Substitutions in a minibinder against a Triticum urartu glucosidase

The target is 4-hydroxy-7-methoxy-3-oxo-3,4-dihydro-2H-1,4-benzoxazin-2-yl glucoside beta-D-glucosidase from the wild wheat Triticum urartu, and the sequence used may be just one domain of it.

Target sequence: MADKSTGDVAADGYHKYKDDVNLMADTNLEAYRLSISWSRLIPYGRGAVNPKGLEYYNNLIDELVQRGIQVHIMLLQLDFPQVLEDEYGGWLSPRIVEDFTAFADICFREFGDRVTHWTMIDEPNIGAIGSYDTGLIAPGHCSDPFGVTKCSVGDSTVEPYIAVHNMLLAHASAARLYREKYQ

Starting binder: MTKEEKKELRREKLRELAKRALELMRQYTISPDDDDEEFDEAMKKIDKFAKEFAKLLKEMEEQ

Structure prediction before any mutation:
């Protein structure tokens, strides 16, 4: 059995994404949904784009399109840059709306000519509940009696709803940006 | 209603609003082919949910 790097090849390995796309094509897959790692594309949460991250996603998307597979992108799937969590508390701060929208802007600009469907935030219910109600997902906030574990910070009666509110605002901001600038 | 009962009712409203808002976000995708009317309707729903959220969260802070 190969080491842990085998488990990462589909997401990160330069040579292995071609094998994954070949398998998709061999099984007559019509569409593939992938997420963009925010921190892989913009390591500091805002500002500079990582050219290696950009190259990886462009290569993956180009291979999918070349094989006739529709590309669906999820802008965010559960995680986001730790630096933004450290700076302002991530989804608990309305400041994430501007940063998420800037991230979306880059994704729409760089990949949008090849993407047929965009999801802004995937499984936001699991994210909000896991992060701020049960404490099972980073940043692991919760309060008694709602946490599955003992949490050192959090308020399960309020924080999940603050997070959902900011996720709604971020969703709307990115959707309006798409309509106004790229559609 | 007691003060505690009013707080619990407000929390129940937040829970229900959150459930509906999360489902809307799960279902809504953006496509280059979407028409203006579908987009406008989705944005109106999101704006309404956001306003209701902000109101309920502010009311909870004032308790």
């Amino acid at each position: 059995m190969a080491d842990k790097s085998t488990g990462d090849v589909a997401a990160d390995g330069y040579h292995k994404y071609k094998d994954d796309v070949n398998l998709m094509a061999d099984t007559n897959l019509e569409a593939y949904r992938l997420s963009i790692s925010w921190s892989r594309l913009i390591p500091y949460g805002r500002g500079a784009v990582n050219p290696k991250g950009l190259e990886y996603y462009n290569n993956l998307i180009d291979e999918l399109v070349q094989r006739g597979i529709q590309v669906h992108i999820m802008l965010l799937q559960l995680d986001f840059p730790q630096v933004l969590e450290d700076e302002y508390g991530g989804w608990l701060s309305p400041r994430i709306v501007e940063d998420f929208t800037a991230f979306a802007d880059i994704c729409f600009r760089e990949f949008g000519d090849r993407v047929t469907h965009w999801t802004m935030i995937d499984e936001p219910n699991i994210g909000a509940i896991g992060s701020y109600d049960t404490g099972l997902i980073a940043p692991g906030h919760c309060s008694d009696p709602f946490g599955v574990t003992k949490c050192s910070v959090g308020d399960s009666t309020v924080e999940p709803y603050i997070a959902v509110h900011n996720m709604l605002l971020a969703h709307a901001s990115a959707a309006r940006l798409y309509r106004e600038k790229y559609q | 209603m007691t003060k505690e009962e009013k707080k619990e009712l407000r929390r129940e409203k937040l829970r229900e609003l959150a459930k509906r808002a999360l489902e809307l976000m799960r279902q809504y995708t953006i496509s280059p082919d979407d028409d203006d009317e579908e987009f406008d309707e989705a944005m109106k729903k999101i704006d309404k949910f956001a306003k209701e959220f902000a109101k309920l969260l502010k009311e909870m802070e004032e308790q």

The site includes the target's helix running through Tyr161 to Arg179, a strand around Trp118 and a helical stretch around Pro124. The 63-residue binder meets it with two helices and their connecting loop. Every residue numbered above 100 here is the target's, and the rest are the binder's. All structures and changes in binding are predicted, not measured. Each variant is compared with its parent, the best design up to that point.

1. Does Ile30Leu help, hurt or make no difference? It helps predicted binding and is carried forward. Either side chain lies against the target's Met120, Ala175 and Tyr178, while the loop backbone hydrogen-bonds to that of Trp118. The unchanged partners do not explain the gain, though leucine's shape may suit this hydrophobic patch better.

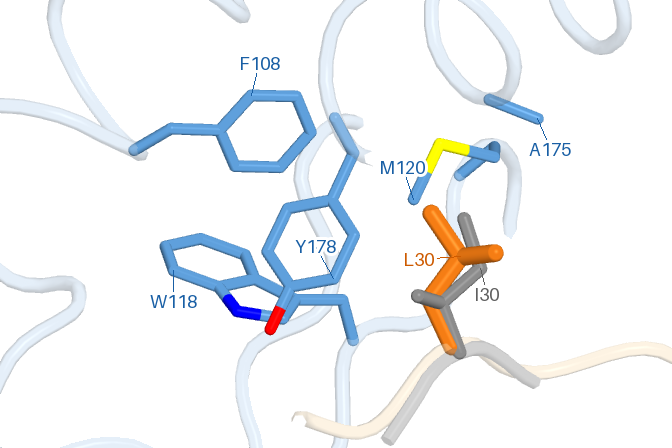
Ile30Leu near the target's Trp118, Met120, Ala175 and Tyr178, with the old side chain gray, the new one orange and target residues blue. These views use one predicted model apiece and draw its polar contacts as dashes; the discussion ignores those that don't recur across predictions.

2. Should Leu22Arg be a priority when choosing binders to make? No, predicted binding falls, and the parent stays. Leucine, in the first helix, touches the target's Pro124, Asn125 and Val164. Arginine loses Val164, and binder residues 15 and 18 lose Tyr161, although Arg10 picks it up. A charged side chain probably suits this largely nonpolar spot poorly.

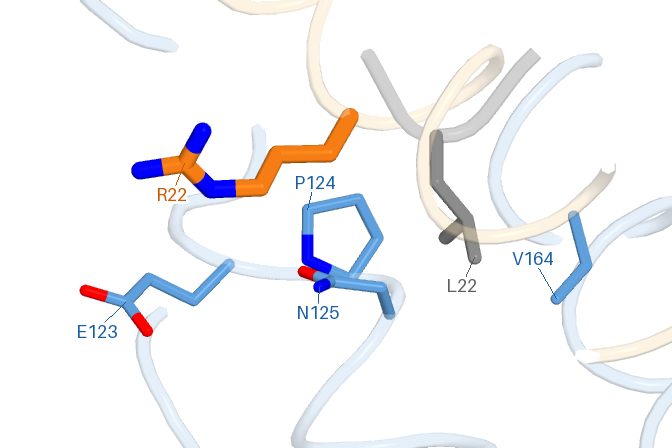
Leu22Arg beside the target's Pro124, Asn125 and Val164.

3. Do Arg15Tyr, Arg26Tyr, Asp36Glu and Phe49Leu together improve recognition of the target? No, modelled recognition worsens, and the set is dropped. Tyr15 trades the target's Tyr161 for Ile129, and Tyr26 leaves Pro124 for Thr119 and a hydrogen bond to Asp122. Position 49 keeps Leu168, but Glu36 loses aspartate's salt bridge to Arg179. That loss may matter, though no substitution is isolated.

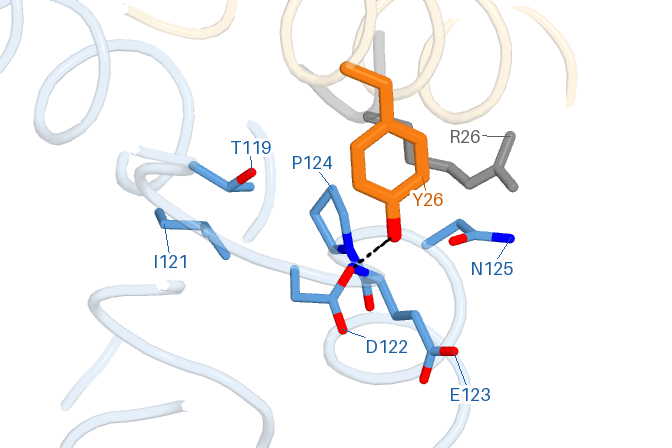
Arg26Tyr near the target's Thr119, Asp122 and Pro124.

4. Does the variant with Leu14Val, Ala18Ile, Met25Tyr and Ile46Tyr bind less well than the parent? Yes, far less well in the prediction, so it is discarded. Val14 keeps the target's Tyr161, but Ile18 leaves it and reaches Asn125 and Ile129. Tyr25 loses methionine's contact with Met167, while Tyr46 spreads from Leu168 onto His171 and Ala172. Three larger side chains may overcrowd the interface.

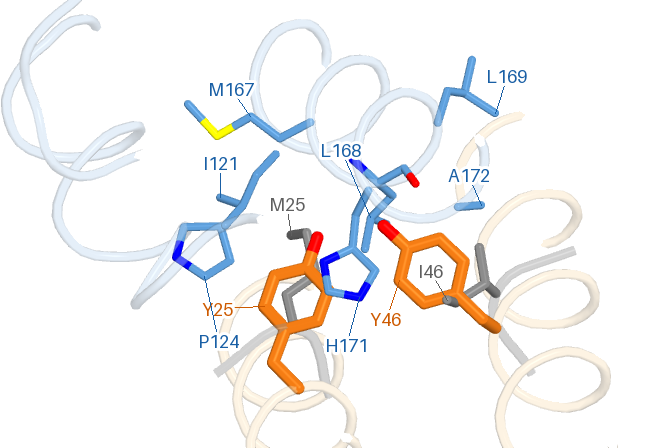
Met25Tyr and Ile46Tyr around the target's Met167, Leu168, His171 and Ala172.

5. What happens to affinity when Ala21Gly and Leu22Phe are introduced? Predicted affinity falls, and the parent stands. In the first helix, glycine gives up most of alanine's contact with the target's Leu168. Phenylalanine keeps leucine's partners and adds Ala128, while the binder's Tyr28 loses His171. The pair alone cannot show which substitution is responsible.

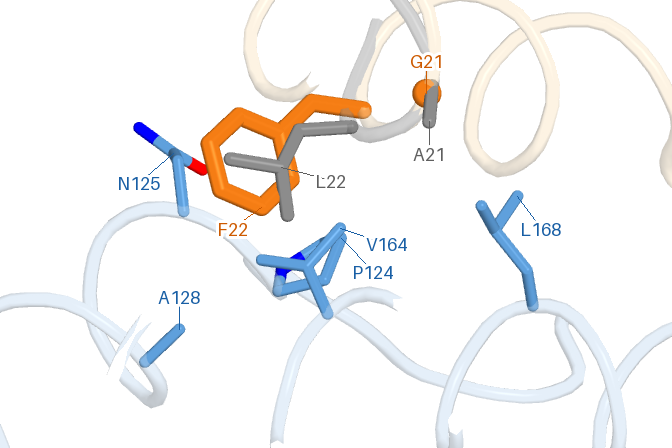
Ala21Gly and Leu22Phe near the target's Pro124, Ala128, Val164 and Leu168.

6. With Ala50Gly and Ala54Val, is binding tightened or loosened? It is greatly loosened, by the look of the model, and neither is kept. Both sit in the second helix, facing the target's His165. Position 50 loses its backbone hydrogen bond to that histidine, valine only grazes it as alanine did, and the binder's Leu57 loses it too. Glycine and valine both favor helices less than alanine does, which may unsettle this segment.

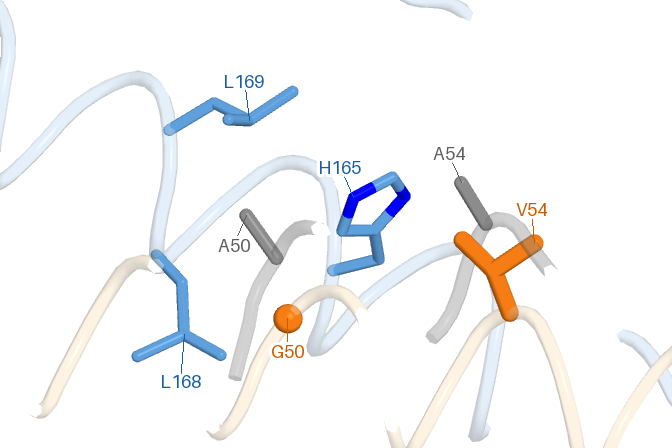
Ala50Gly and Ala54Val opposite the target's His165, Leu168 and Leu169.

7. Is the combination of Arg15Lys, Tyr28Phe, Phe53Met and Met60Gln helpful, harmful or neutral? It is predicted to help, and all four enter the parent. Lys15 retains the target's Tyr161, Phe28 retains His171, and Met53 covers Tyr161, Val164 and His165 as phenylalanine did. Position 60 stays at the fringe, near Val158. No new contact accounts for the gain, and no single substitution can be credited.

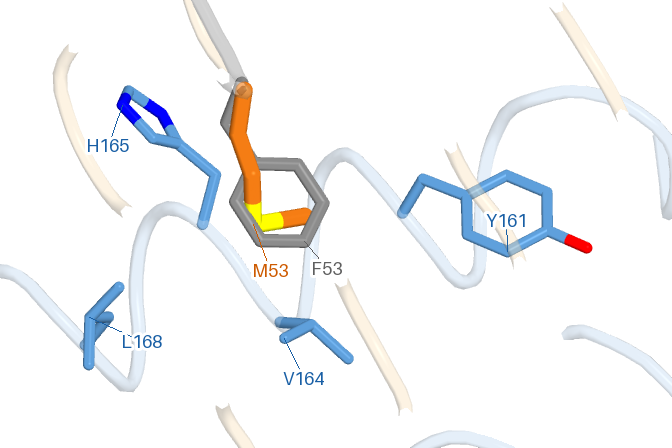
Phe53Met against the target's Tyr161, Val164, His165 and Leu168.

8. Does Ala21Gly on its own deserve priority? Not particularly, since predicted binding is about the same, and alanine stays. Removing the methyl group again leaves little contact with the target's Leu168, which seems to cost little here. Glycine alone may therefore not explain the fifth variant, although that had a different parent.

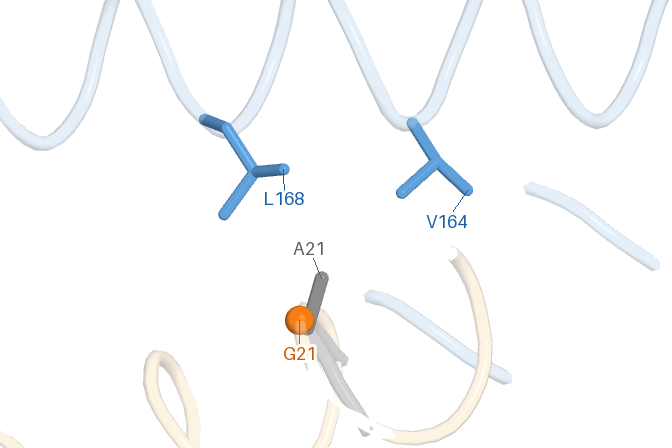
Ala21Gly near the target's Val164 and Leu168.

9. Does Ala18Val confer better recognition of the target? No, predicted recognition is far worse, and alanine remains. From the first helix, alanine touches both Tyr161 and Val164 of the target, whereas valine keeps only Val164. Isoleucine also lost Tyr161 in the fourth variant, suggesting that there is too little room here for a branched side chain.

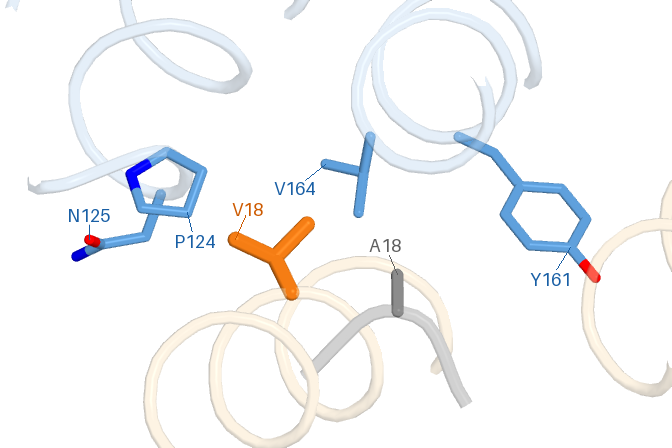
Ala18Val beside the target's Tyr161 and Val164.

10. Does the Ile46Val variant bind less well than the parent? No, it is predicted to bind about as well, and isoleucine is retained. The shorter side chain still meets the target's Leu168 and also touches Ala172. This second-helix position appears to accept either of these similar hydrophobic residues.

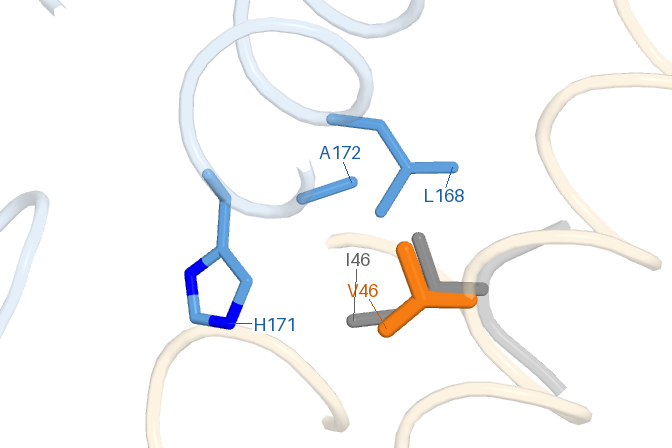
Ile46Val near the target's Leu168, His171 and Ala172.

11. How does affinity respond to Asp35Leu? Computed affinity holds roughly steady, so the parent is unchanged. The loop aspartate has no lasting contact with the target, and leucine only brushes Arg179. The position probably lies too far out for its charge to matter much.

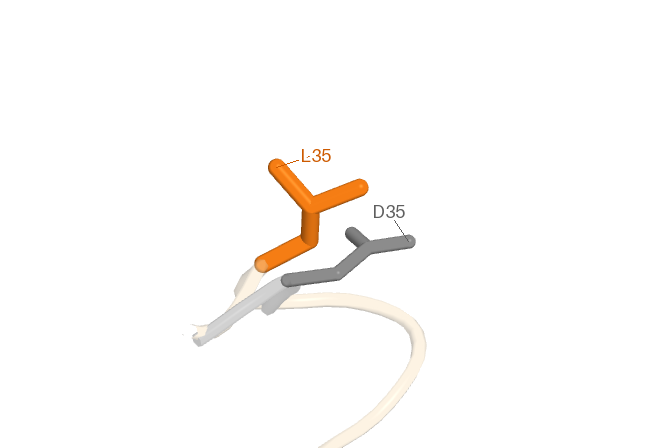
Asp35Leu, with no target residue close enough to be drawn.

12. Do Leu22Phe and Leu57Ile tighten or loosen binding? They appear to tighten it in the model, and both are adopted. Phe22 again adds the target's Ala128, while Ile57, in the second helix, keeps Tyr161, Ile162 and His165. Elsewhere, the binder's Arg11 gains a salt bridge to Asp133 and Phe28 a backbone hydrogen bond to His171, though Asp47 loses its bridge to Arg176. Phe22 also appeared in a losing variant, so the credit belongs to this pair in this parent.

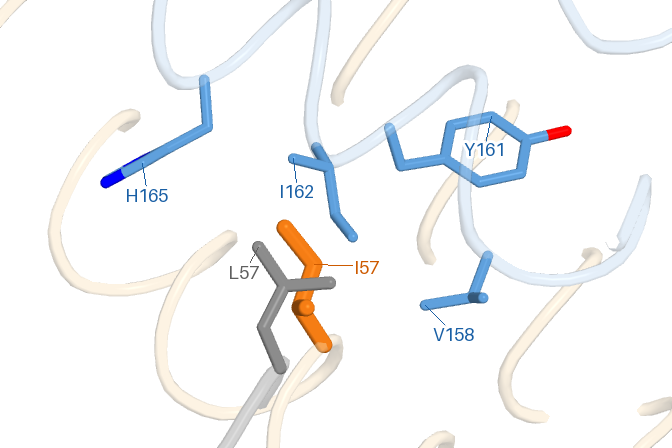
Leu57Ile against the target's Tyr161, Ile162 and His165.

13. Do Asp34Gly and Ala54Leu help, hurt or leave binding alone? They hurt predicted binding and are set aside. Loop position 34 hardly meets the target's Gln183 with either residue. Alanine at 54 rests against His165 in this parent, yet the larger leucine scarcely reaches it. The first helix's contacts also shift, with Lys15 losing Tyr161. Leucine may fit poorly, but the loop glycine could contribute.

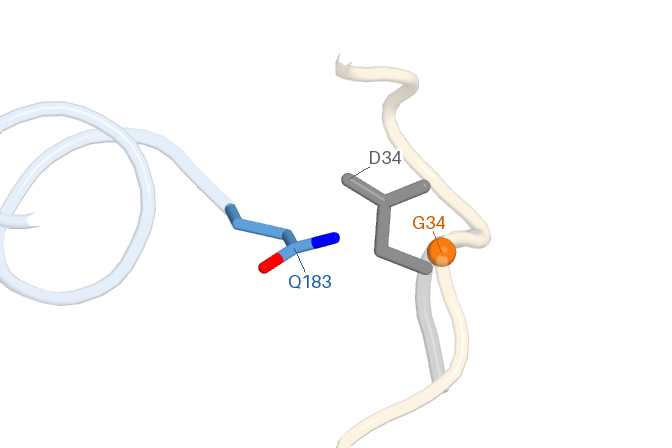
Asp34Gly near the target's Gln183.

14. Is a binder with Arg10Ile, Phe22Gln, Thr29Pro and Ala54Gly one to prioritize? No, binding is expected to fall, and the parent is kept. Ile10 gains the target's Thr157 and Tyr161, while position 29 remains marginal to the strand. Gln22 hydrogen-bonds to Asn125 but gives up Ala128 and Val164, and Gly54 largely loses His165. Lost nonpolar contact at 22 echoes the arginine variant, though the cause cannot be singled out.

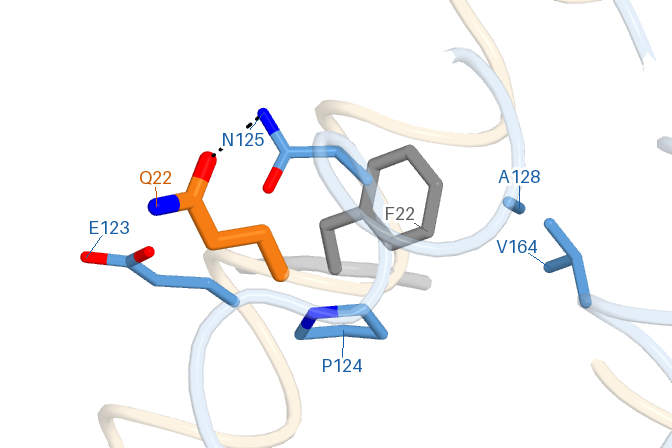
Phe22Gln near the target's Pro124, Asn125, Ala128 and Val164.

15. Is recognition improved by Lys7Arg? No, predicted recognition is essentially unaffected, and lysine stays. Lysine, early in the first helix, leans on the target's Thr157. Arginine hydrogen-bonds to it and forms a salt bridge with Asp155. Polar bonds at the rim compete with water, which may be why they add so little.

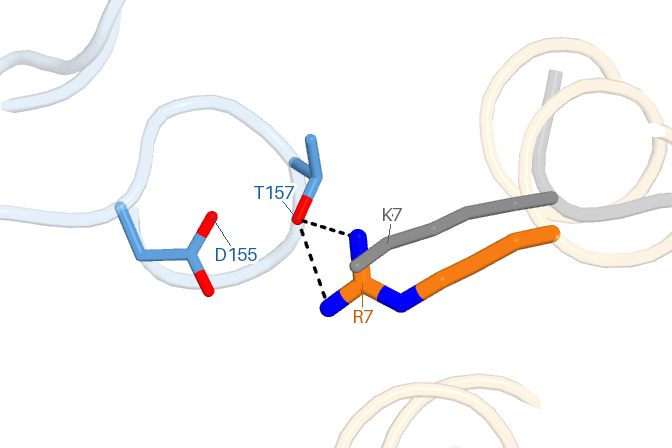
Lys7Arg beside the target's Asp155 and Thr157.

16. Does the Phe49Leu variant bind less well than the parent? No, it is predicted to bind better, and leucine is kept. In this parent, phenylalanine only skims the target's Leu168, whereas leucine settles against it from the second helix. The binder's Arg11 also gains Tyr161. A closer nonpolar fit is a plausible reason, and the third variant's decline may have come from its other substitutions or its different parent.

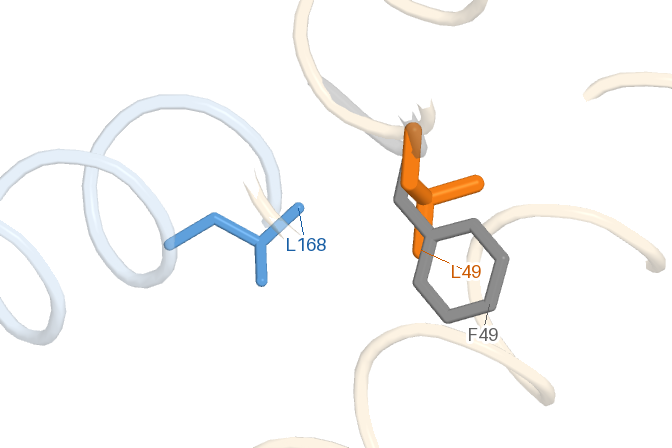
Phe49Leu next to the target's Leu168.

The best design overall carries Arg15Lys, Leu22Phe, Tyr28Phe, Ile30Leu, Phe49Leu, Phe53Met, Leu57Ile and Met60Gln. It is predicted to bind far better than the start, with a confidently modelled interface.

Final binder: MTKEEKKELRREKLKELAKRAFELMRQFTLSPDDDDEEFDEAMKKIDKLAKEMAKLIKEQEEQ

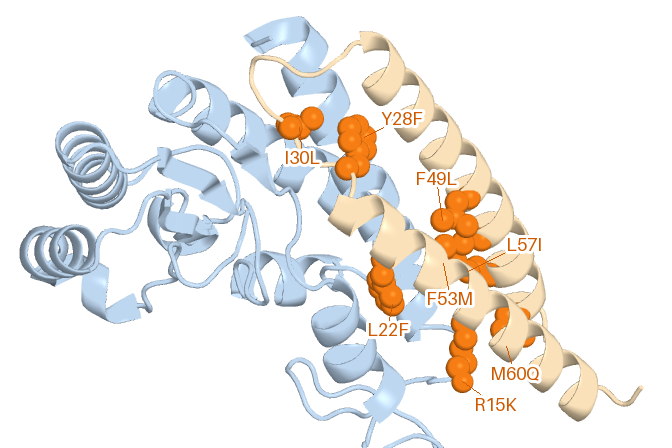
The final complex, with the target pale blue, the binder pale orange and side chains that differ from the start as orange spheres.

The predictions favor a snug, mostly nonpolar surface along the target's long helix. Binder Leu14, Ala18, Met53 and Ile57 gather around Tyr161, Phe22 and Met25 span from Pro124 to that helix, and Ile46 and Leu49 cover Leu168. In the loop, Phe28 meets His171, and Leu30 lies against Met120, Ala175 and Tyr178 while pairing its backbone with Trp118. At the edges, binder Asp36 and Asp40 form salt bridges with the target's Arg179, and Arg11 with Asp133.

The clearest single preferences are leucine at 30 and 49 and alanine at 18. Alanine also looks safest at 50 and 54, facing His165, although those positions change only in combinations. The predictions argue against branching at 18, charged or polar residues at 22, and several bulky additions at once. The single changes at 7, 21, 35 and 46 make little predicted difference, so an extra contact or salt bridge is not by itself a reason to prefer a design.